Design review of a nanobody against a Pasteurellaceae acylphosphatase

The surface covered by this nanobody was a patch of strands and loops, with a small contribution from a helix, on an acylphosphatase from Pasteurellaceae. It presented a mixture of hydrophobic, small polar and charged residues. Every structure and binding outcome described here came from computational prediction, and none was measured.

Target sequence: MLKKQFIVYGLVQGVGFRYFTWKTAMQIGVKGYVRNRDDGSVEVVAVGSTTQLAQLHTWLTQGPRTASVEQVIEQEYADSREFTDFSVRY

Starting nanobody sequence: QGQLVESGGGLVQPGGSLRLSCADAGDIFTNTIHAWYRQAPGKERELVARIDSKGSTYYADFVKGRFTISRDNAKSTLYLQMNSLKPEDTAMYYCARVRLRPRGRTYWGQGTRVTVSA

Co-folded model of the target and the binder:
Amino acid sequence: MLKKQFIVYGLVQGVGFRYFTWKTAMQIGVKGYVRNRDDGSVEVVAVGSTTQLAQLHTWLTQGPRTASVEQVIEQEYADSREFTDFSVRY
Amino acid sequence: QGQLVESGGGLVQPGGSLRLSCADAGDIFTNTIHAWYRQAPGKERELVARIDSKGSTYYADFVKGRFTISRDNAKSTLYLQMNSLKPEDTAMYYCARVRLRPRGRTYWGQGTRVTVSA
Repeated sequence: MLKKQFIVYGLVQGVGFRYFTWKTAMQIGVKGYVRNRDDGSVEVVAVGSTTQLAQLHTWLTQGPRTASVEQVIEQEYADSREFTDFSVRY
Repeated sequence: QGQLVESGGGLVQPGGSLRLSCADAGDIFTNTIHAWYRQAPGKERELVARIDSKGSTYYADFVKGRFTISRDNAKSTLYLQMNSLKPEDTAMYYCARVRLRPRGRTYWGQGTRVTVSA
């Protein structure tokens, strides 16, 4: 299992991005969370297989129709935190 | 840098019209997305409309053709023409700018109040 952090830039807040990310994460089967950052980006942390994380990355590059995603940065998530579900953080 | 100033809000009767303006002292074209959001009391901000650097637009479903977003690049001004206003359109209206480089960031204005009531 890999842990990844995704930072999603664009017009991505106030558009239901967190809700649709949660739905997609549940469908893929990854654990972690999604939250809005103070700079207007969305952070997604996910734990899953290489295949699951690639599926999530692909979806994040498009997002819901209400959003306009400009860039997704994928990085290793070095924190030792464990996750039992996928949650929306507010 | 990057100040956004909304104007044009006010009190209007149902069925009325308002035109909101947003003066953007920053770059409002090239690698920029502009948007109008609204926030009613006790609710989260929600997208009303957005326009990208190529002029492509998107409208929230509740708009149903009543509002039009536009941008005058020569005047560095974003507009929202609001027609057929309903009481549920009552909210603070904010303009927003997303600058892609360096590193994306959303800039917000202070908002302009729109009240639709008989």

Residues were numbered sequentially along each chain, without an antibody numbering scheme. Each variant was made from the best design so far, called the reference, and compared with it. The first reference was the starting nanobody, which could not be placed on the target with confidence.

When introduced into the binder's CDR3, R101->H was predicted to impair binding. It exchanged a long, positive side chain for a shorter, mostly neutral ring. Neither design had a dependable pose, so contacts could not explain the loss, and R101 stayed.

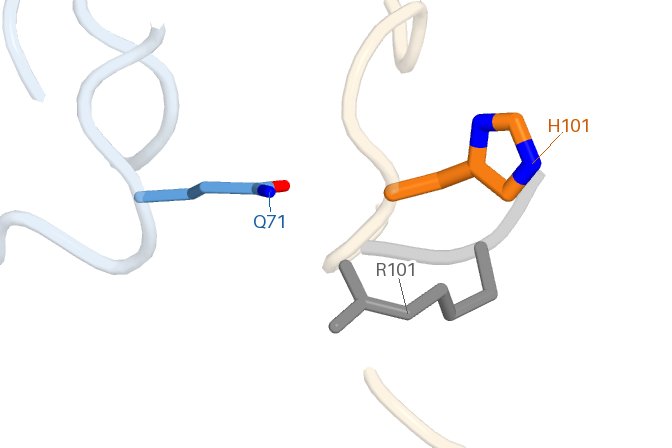
R101->H is shown near target Q71, with the old side chain in gray, the new one in orange and the target in blue. Here and below, any dashes link polar atoms that lie close in one sampled model; the text counts only contacts that most of the models share.

For the variant combining Y58->H in CDR2 with V98->S and L100->R in CDR3, affinity was estimated to be lower than that of the reference. The mutations made both loops more polar, but the binding mode remained uncertain and no single change could be blamed. None was kept.

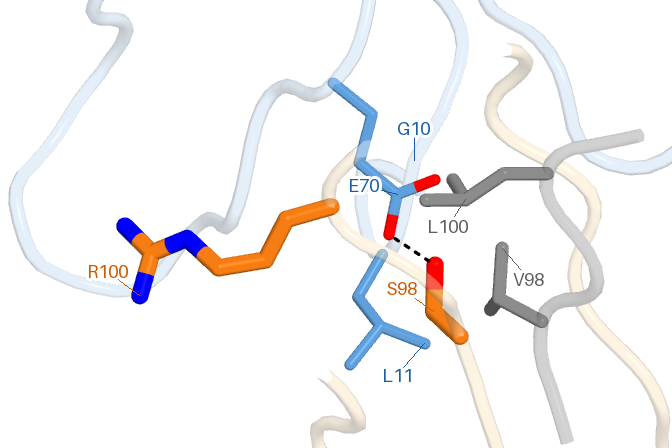
V98->S and L100->R are shown with target G10, L11 and E70.

With V98->N alone, predicted engagement of the target waned. Again there was no reliable pose to interpret, although the result suggested that a polar amide was a poor substitute for a hydrophobic group here. The starting design remained the reference.

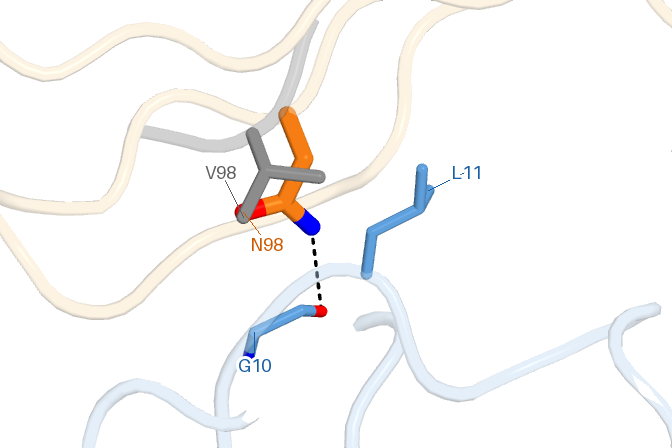
V98->N is shown with target G10 and L11.

The V98->F mutation increased computed affinity relative to the reference. The binder now took a defined position, with F98 resting against target Y9, G10, L11 and E70. Glycine leaves room over a strand, and the broad ring probably covered that space and the neighbouring leucine better than valine or asparagine could. This variant became the reference.

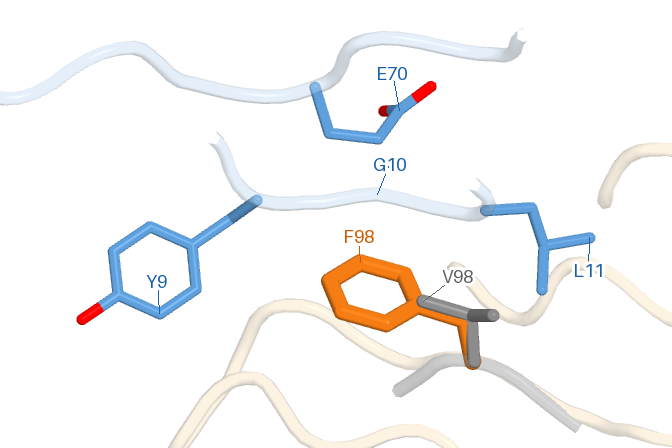
V98->F is shown with target Y9, G10, L11 and E70.

Introducing N31->I into CDR1 impaired modelled binding. Binder N31 had made no consistent contact with the target, yet with isoleucine there the pose became uncertain. The contacts offered no explanation, and asparagine was retained.

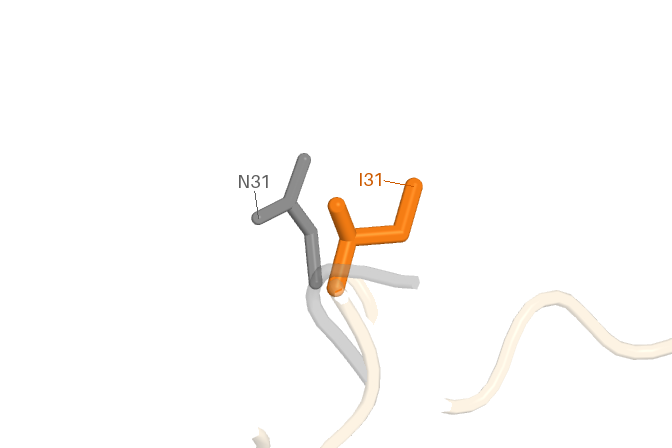
N31->I is shown with no target residue near enough to be drawn.

The affinity of a variant carrying N31->Y, I33->Y and Y58->L was estimated to be far below that of the reference. Binder I33 in CDR1 had lain against target L11 and E70, and binder Y58 against target R65 and T66, whereas the variant could not be placed reliably. Disturbing both sites may have been costly, but the individual effects were inseparable, and the set was dropped.

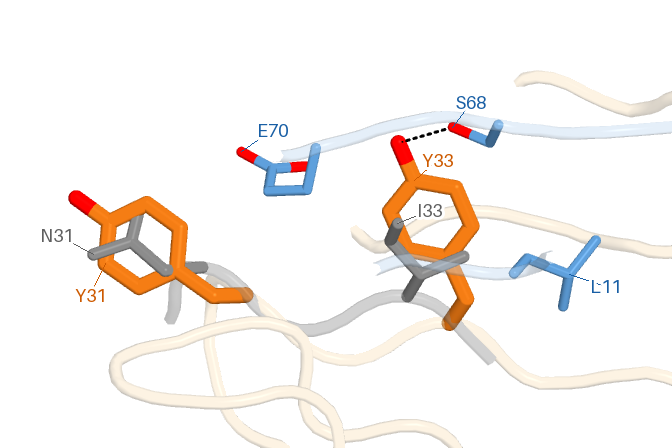
I33->Y and N31->Y are shown with target L11, S68 and E70.

With T106->A in CDR3, predicted engagement fell sharply. The backbone of binder T106 had formed a hydrogen bond with the backbone of target D39, and the variant had no well-defined pose. Alanine can make the same backbone bond, so the branched threonine may have helped indirectly, by shaping the loop while that contact was in use. The reference was unchanged.

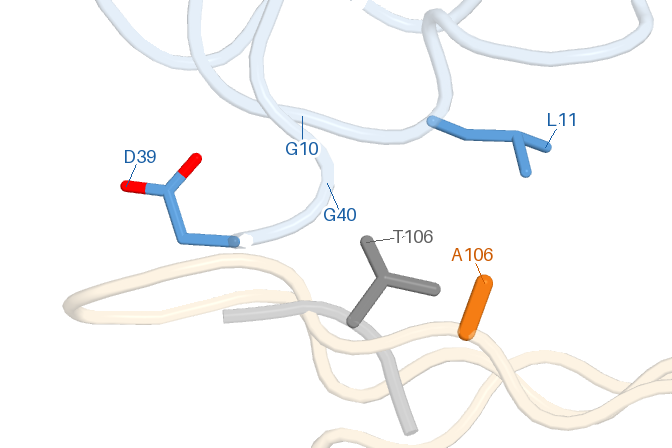
T106->A is shown with target G10, L11, D39 and G40.

The Y58->V mutation greatly increased computed affinity. Tyrosine had touched target R65 and T66. Valine touched only T66, but the backbone of neighbouring binder Y59 gained a hydrogen bond to target R65. The smaller side chain, which suits an extended backbone, plausibly let this stretch of CDR2 settle against the target loop. V58 was carried forward alongside F98.

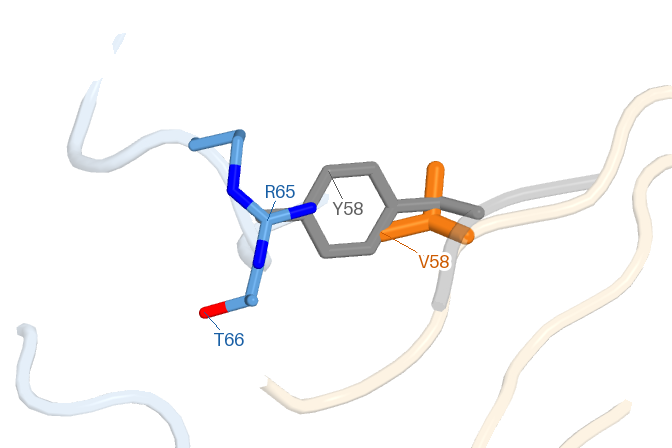
Y58->V is shown with target R65 and T66.

When placed in CDR3, R105->K had no appreciable effect on predicted binding. Arginine had leaned on target D39, while lysine kept the charge but found no lasting partner. Binder I33 also lost contact with target E70, binder F98 with target Y9, and binder R50 lost its hydrogen bond to the backbone of target R65. These interactions appeared dispensable, but with no gain, R105 stayed.

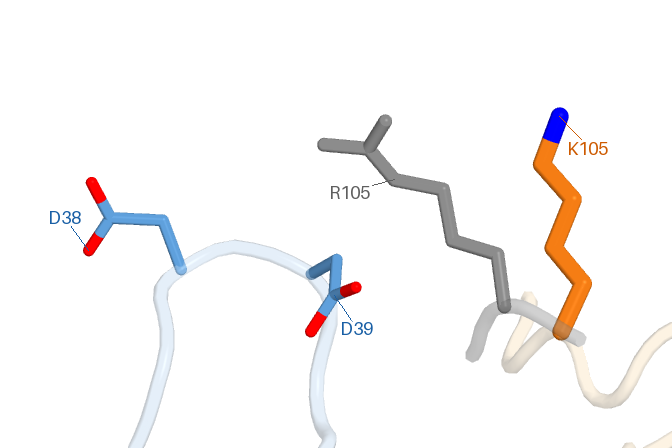
R105->K is shown with target D38 and D39.

The L100->Q variant's affinity was estimated to be close to that of the reference. Leucine had sat against target Q71, and glutamine lay against target E70 instead. Meanwhile binder I33 left target E70, and binder R50 lost its contact with target L11 and its bond to the target R65 backbone. The changes may have offset one another, and the mutation was not adopted.

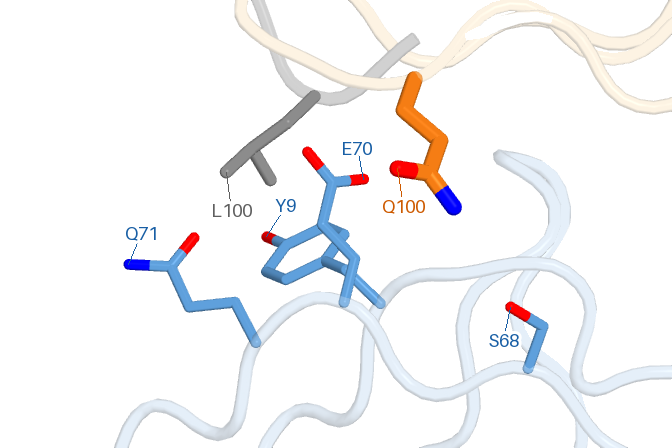
L100->Q is shown with target Y9, S68, E70 and Q71.

Modelled engagement persisted essentially unchanged with L100->I. This side chain also shifted from target Q71 to E70, and binder R101 gained a salt bridge with that glutamate. Binder I33 and R50 lost the same contacts as in the glutamine variant. A new charge pair thus did not guarantee a net benefit, and the reference stood.

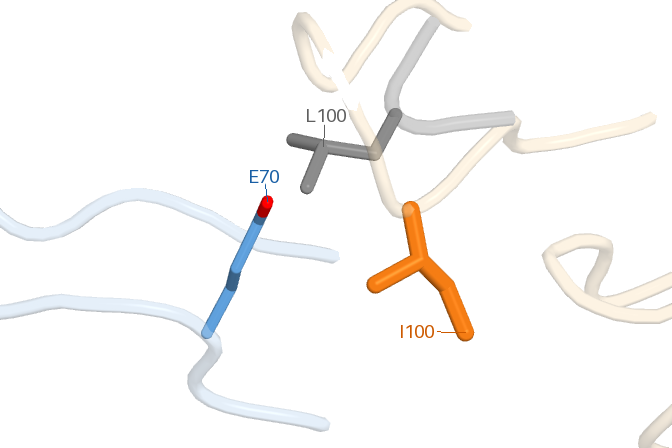
L100->I is shown with target E70, with the old binder superimposed on the new pose.

Together, R50->W, Y59->F and L100->I greatly decreased computed affinity. Binder R50 in CDR2 had contacted target L11 and S68 and hydrogen-bonded to the backbone of target R65, T66 and A67, whereas the variant had no trustworthy pose. L100->I had been neutral alone, and binder Y59 had bonded through its backbone, which phenylalanine retains. Loss of the arginine was therefore the likeliest cause, though it was not isolated. All were discarded.

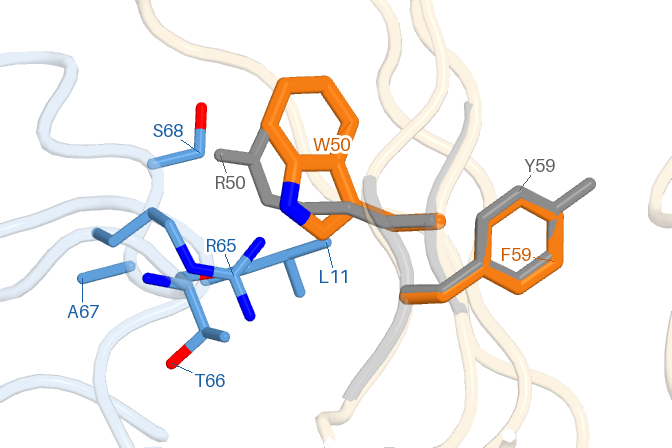
R50->W and Y59->F are shown with target L11 and R65 through S68, with the variant overlaid on the earlier design's pose.

Introducing L100->Y left predicted binding about the same. In place of leucine's contact with target Q71, tyrosine formed a hydrogen bond to target S68 and rested on target E70. Binder I33, R50 and F98 lost their respective contacts with target E70, S68 and Y9. The position seemed to have room for a ring without rewarding it, and leucine stayed.

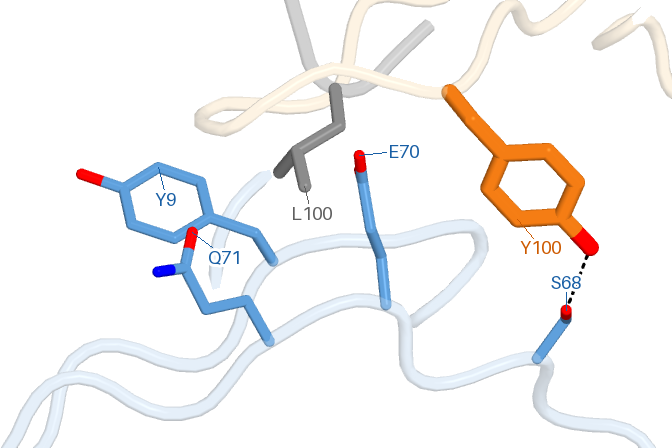
L100->Y is shown with target Y9, S68, E70 and Q71.

For the combination of R50->N, Y59->R and R105->N, estimated affinity was far lower than that of the reference. The original residues had engaged the target loop around R65, along with target L11 and D39, and without them the pose was unresolved. Asparagine was probably too short to reproduce the backbone bonds of binder R50, although the other mutations could have contributed. The variant was set aside.

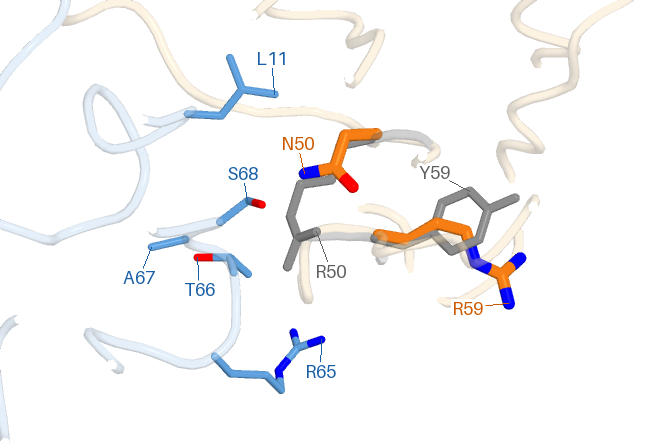
R50->N and Y59->R are shown with target L11 and R65 through S68, with the variant overlaid on the earlier design's pose.

Predicted engagement weakened with V58->F. Like the earlier tyrosine, phenylalanine touched both target R65 and T66, but target R65 lost its hydrogen bond to the binder Y59 backbone and its salt bridge with binder D61. This supported the inference that a ring at position 58 kept the target arginine from better polar partners. Valine was retained.

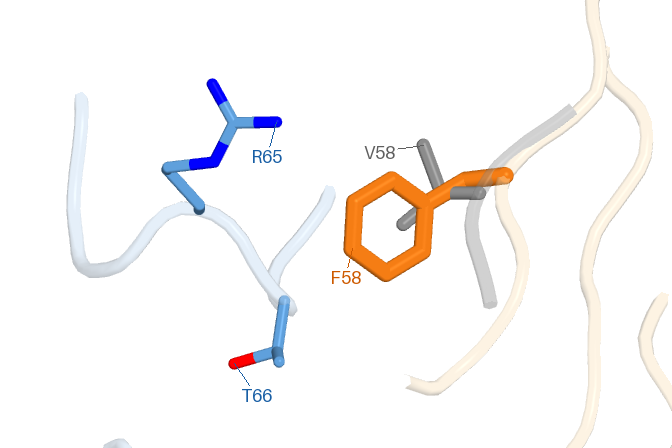
V58->F is shown with target R65 and T66.

The L100->K mutation raised computed affinity above that of the reference. Lysine gave up leucine's contact with target Q71 and only grazed target S68 and E70, while binder I33, R50 and F98 lost the same contacts as with L100->Y. Packing therefore did not explain the gain. Attraction to the negative target E70 was a plausible reason, since the uncharged replacements had brought no benefit, and the earlier arginine had been tried only alongside other mutations. K100 joined the reference.

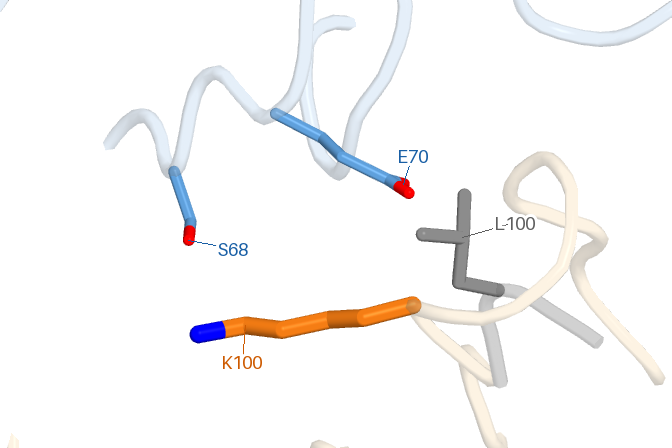
L100->K is shown with target S68 and E70, with the old binder superimposed on the new pose.

When introduced alone, R50->S severely impaired predicted binding. In the reference, the arginine had hydrogen-bonded to the backbone of target T66 and A67, whereas serine merely brushed target L11. Arginine offers both reach and hydrogen-bond donors suited to backbone carbonyls, and their loss could account for this result and for both earlier combinations that replaced it. R50 stayed.

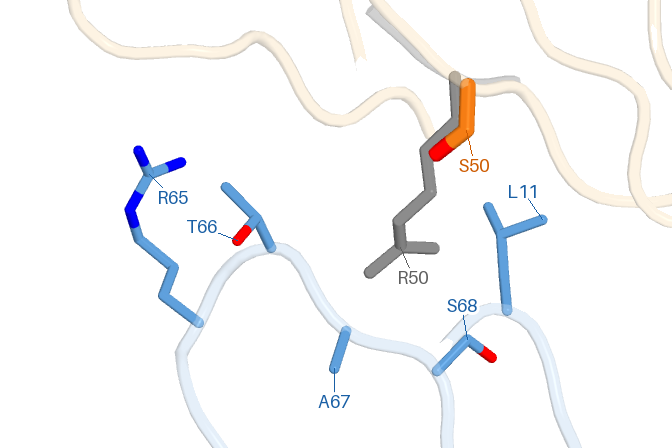
R50->S is shown with target L11, R65, T66, A67 and S68.

The affinity of the variant with I28->T, I33->L and T106->A was estimated to be higher than that of the reference. Binder positions 28 and 106 had no persistent target contact before or after, and L33 lay against target L11 as isoleucine had. The binder's framework residues Y37 and L47 gained contact with target L11, while binder F98 lost contact with target G10. Fuller enclosure of that leucine may have produced the gain, but no single mutation could be credited. Binder T106 had by then stopped bonding to target D39, which might explain why the previously damaging alanine was now tolerated. All three mutations were carried forward.

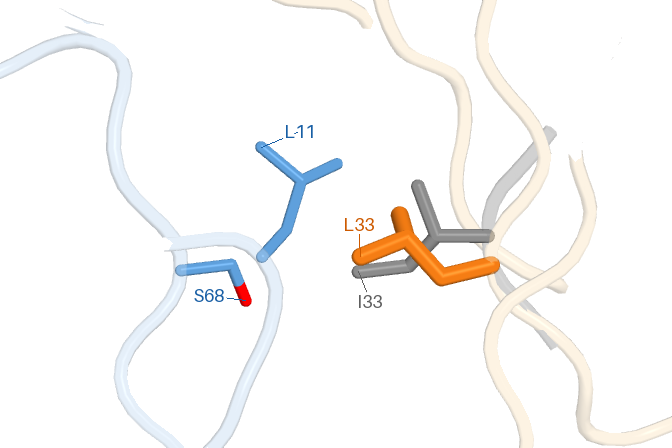
I33->L is shown with target L11 and S68.

With L33->Y, modelled engagement dropped steeply. Tyrosine touched target S68 and formed a hydrogen bond to it, but the contact with target L11 was gone. A polar bond apparently could not make up for the lost hydrophobic fit, a reading consistent with the earlier combination containing I33->Y. Leucine was kept.

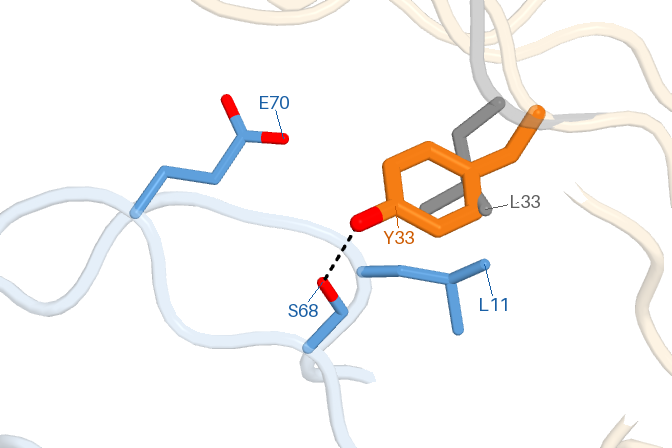
L33->Y is shown with target L11, S68 and E70.

The best design overall carried I28->T, I33->L, Y58->V, V98->F, L100->K and T106->A. It was predicted to bind far better than the starting nanobody, and its interface was modelled with confidence.

Final nanobody sequence: QGQLVESGGGLVQPGGSLRLSCADAGDTFTNTLHAWYRQAPGKERELVARIDSKGSTVYADFVKGRFTISRDNAKSTLYLQMNSLKPEDTAMYYCARFRKRPRGRAYWGQGTRVTVSA

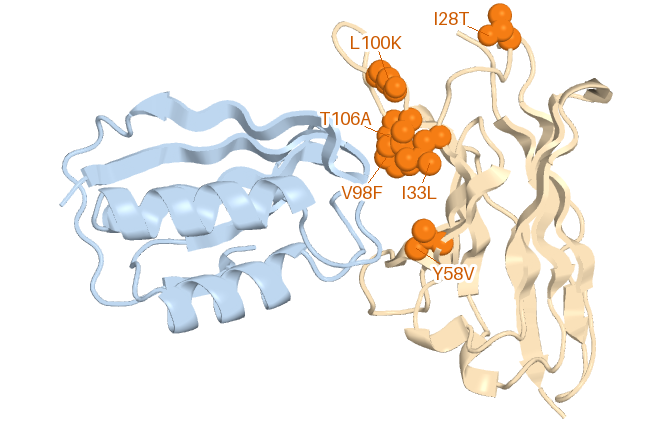
The whole final complex is shown with the target in pale blue, the binder in pale orange and the side chains that differ from the start as orange spheres.

Taken together, the predictions favored a binder that surrounded target L11 with hydrophobic groups. Phenylalanine at binder position 98 and an aliphatic residue at 33 served this role, joined by framework Y37 and L47. Those framework residues also hydrogen-bonded to the backbone of target Q13 and G14, respectively, and binder E44 formed a salt bridge with target R18, although none of these framework positions was tested by mutation.

Along the target loop from R65 to A67, the predictions favored arginine at binder position 50 to reach the backbone, and a compact valine at 58, which left target R65 paired with binder Y59 and D61. Near target E70, binder position 100 accepted varied side chains but did best with lysine, next to a backbone hydrogen bond from binder R101. The binder changes to avoid were replacing R50, placing tyrosine at 33 or an aromatic ring at 58, and putting a small polar residue at 98. N31->I and R101->H were also disfavored, as was alanine at 106 while that position still bonded to target D39.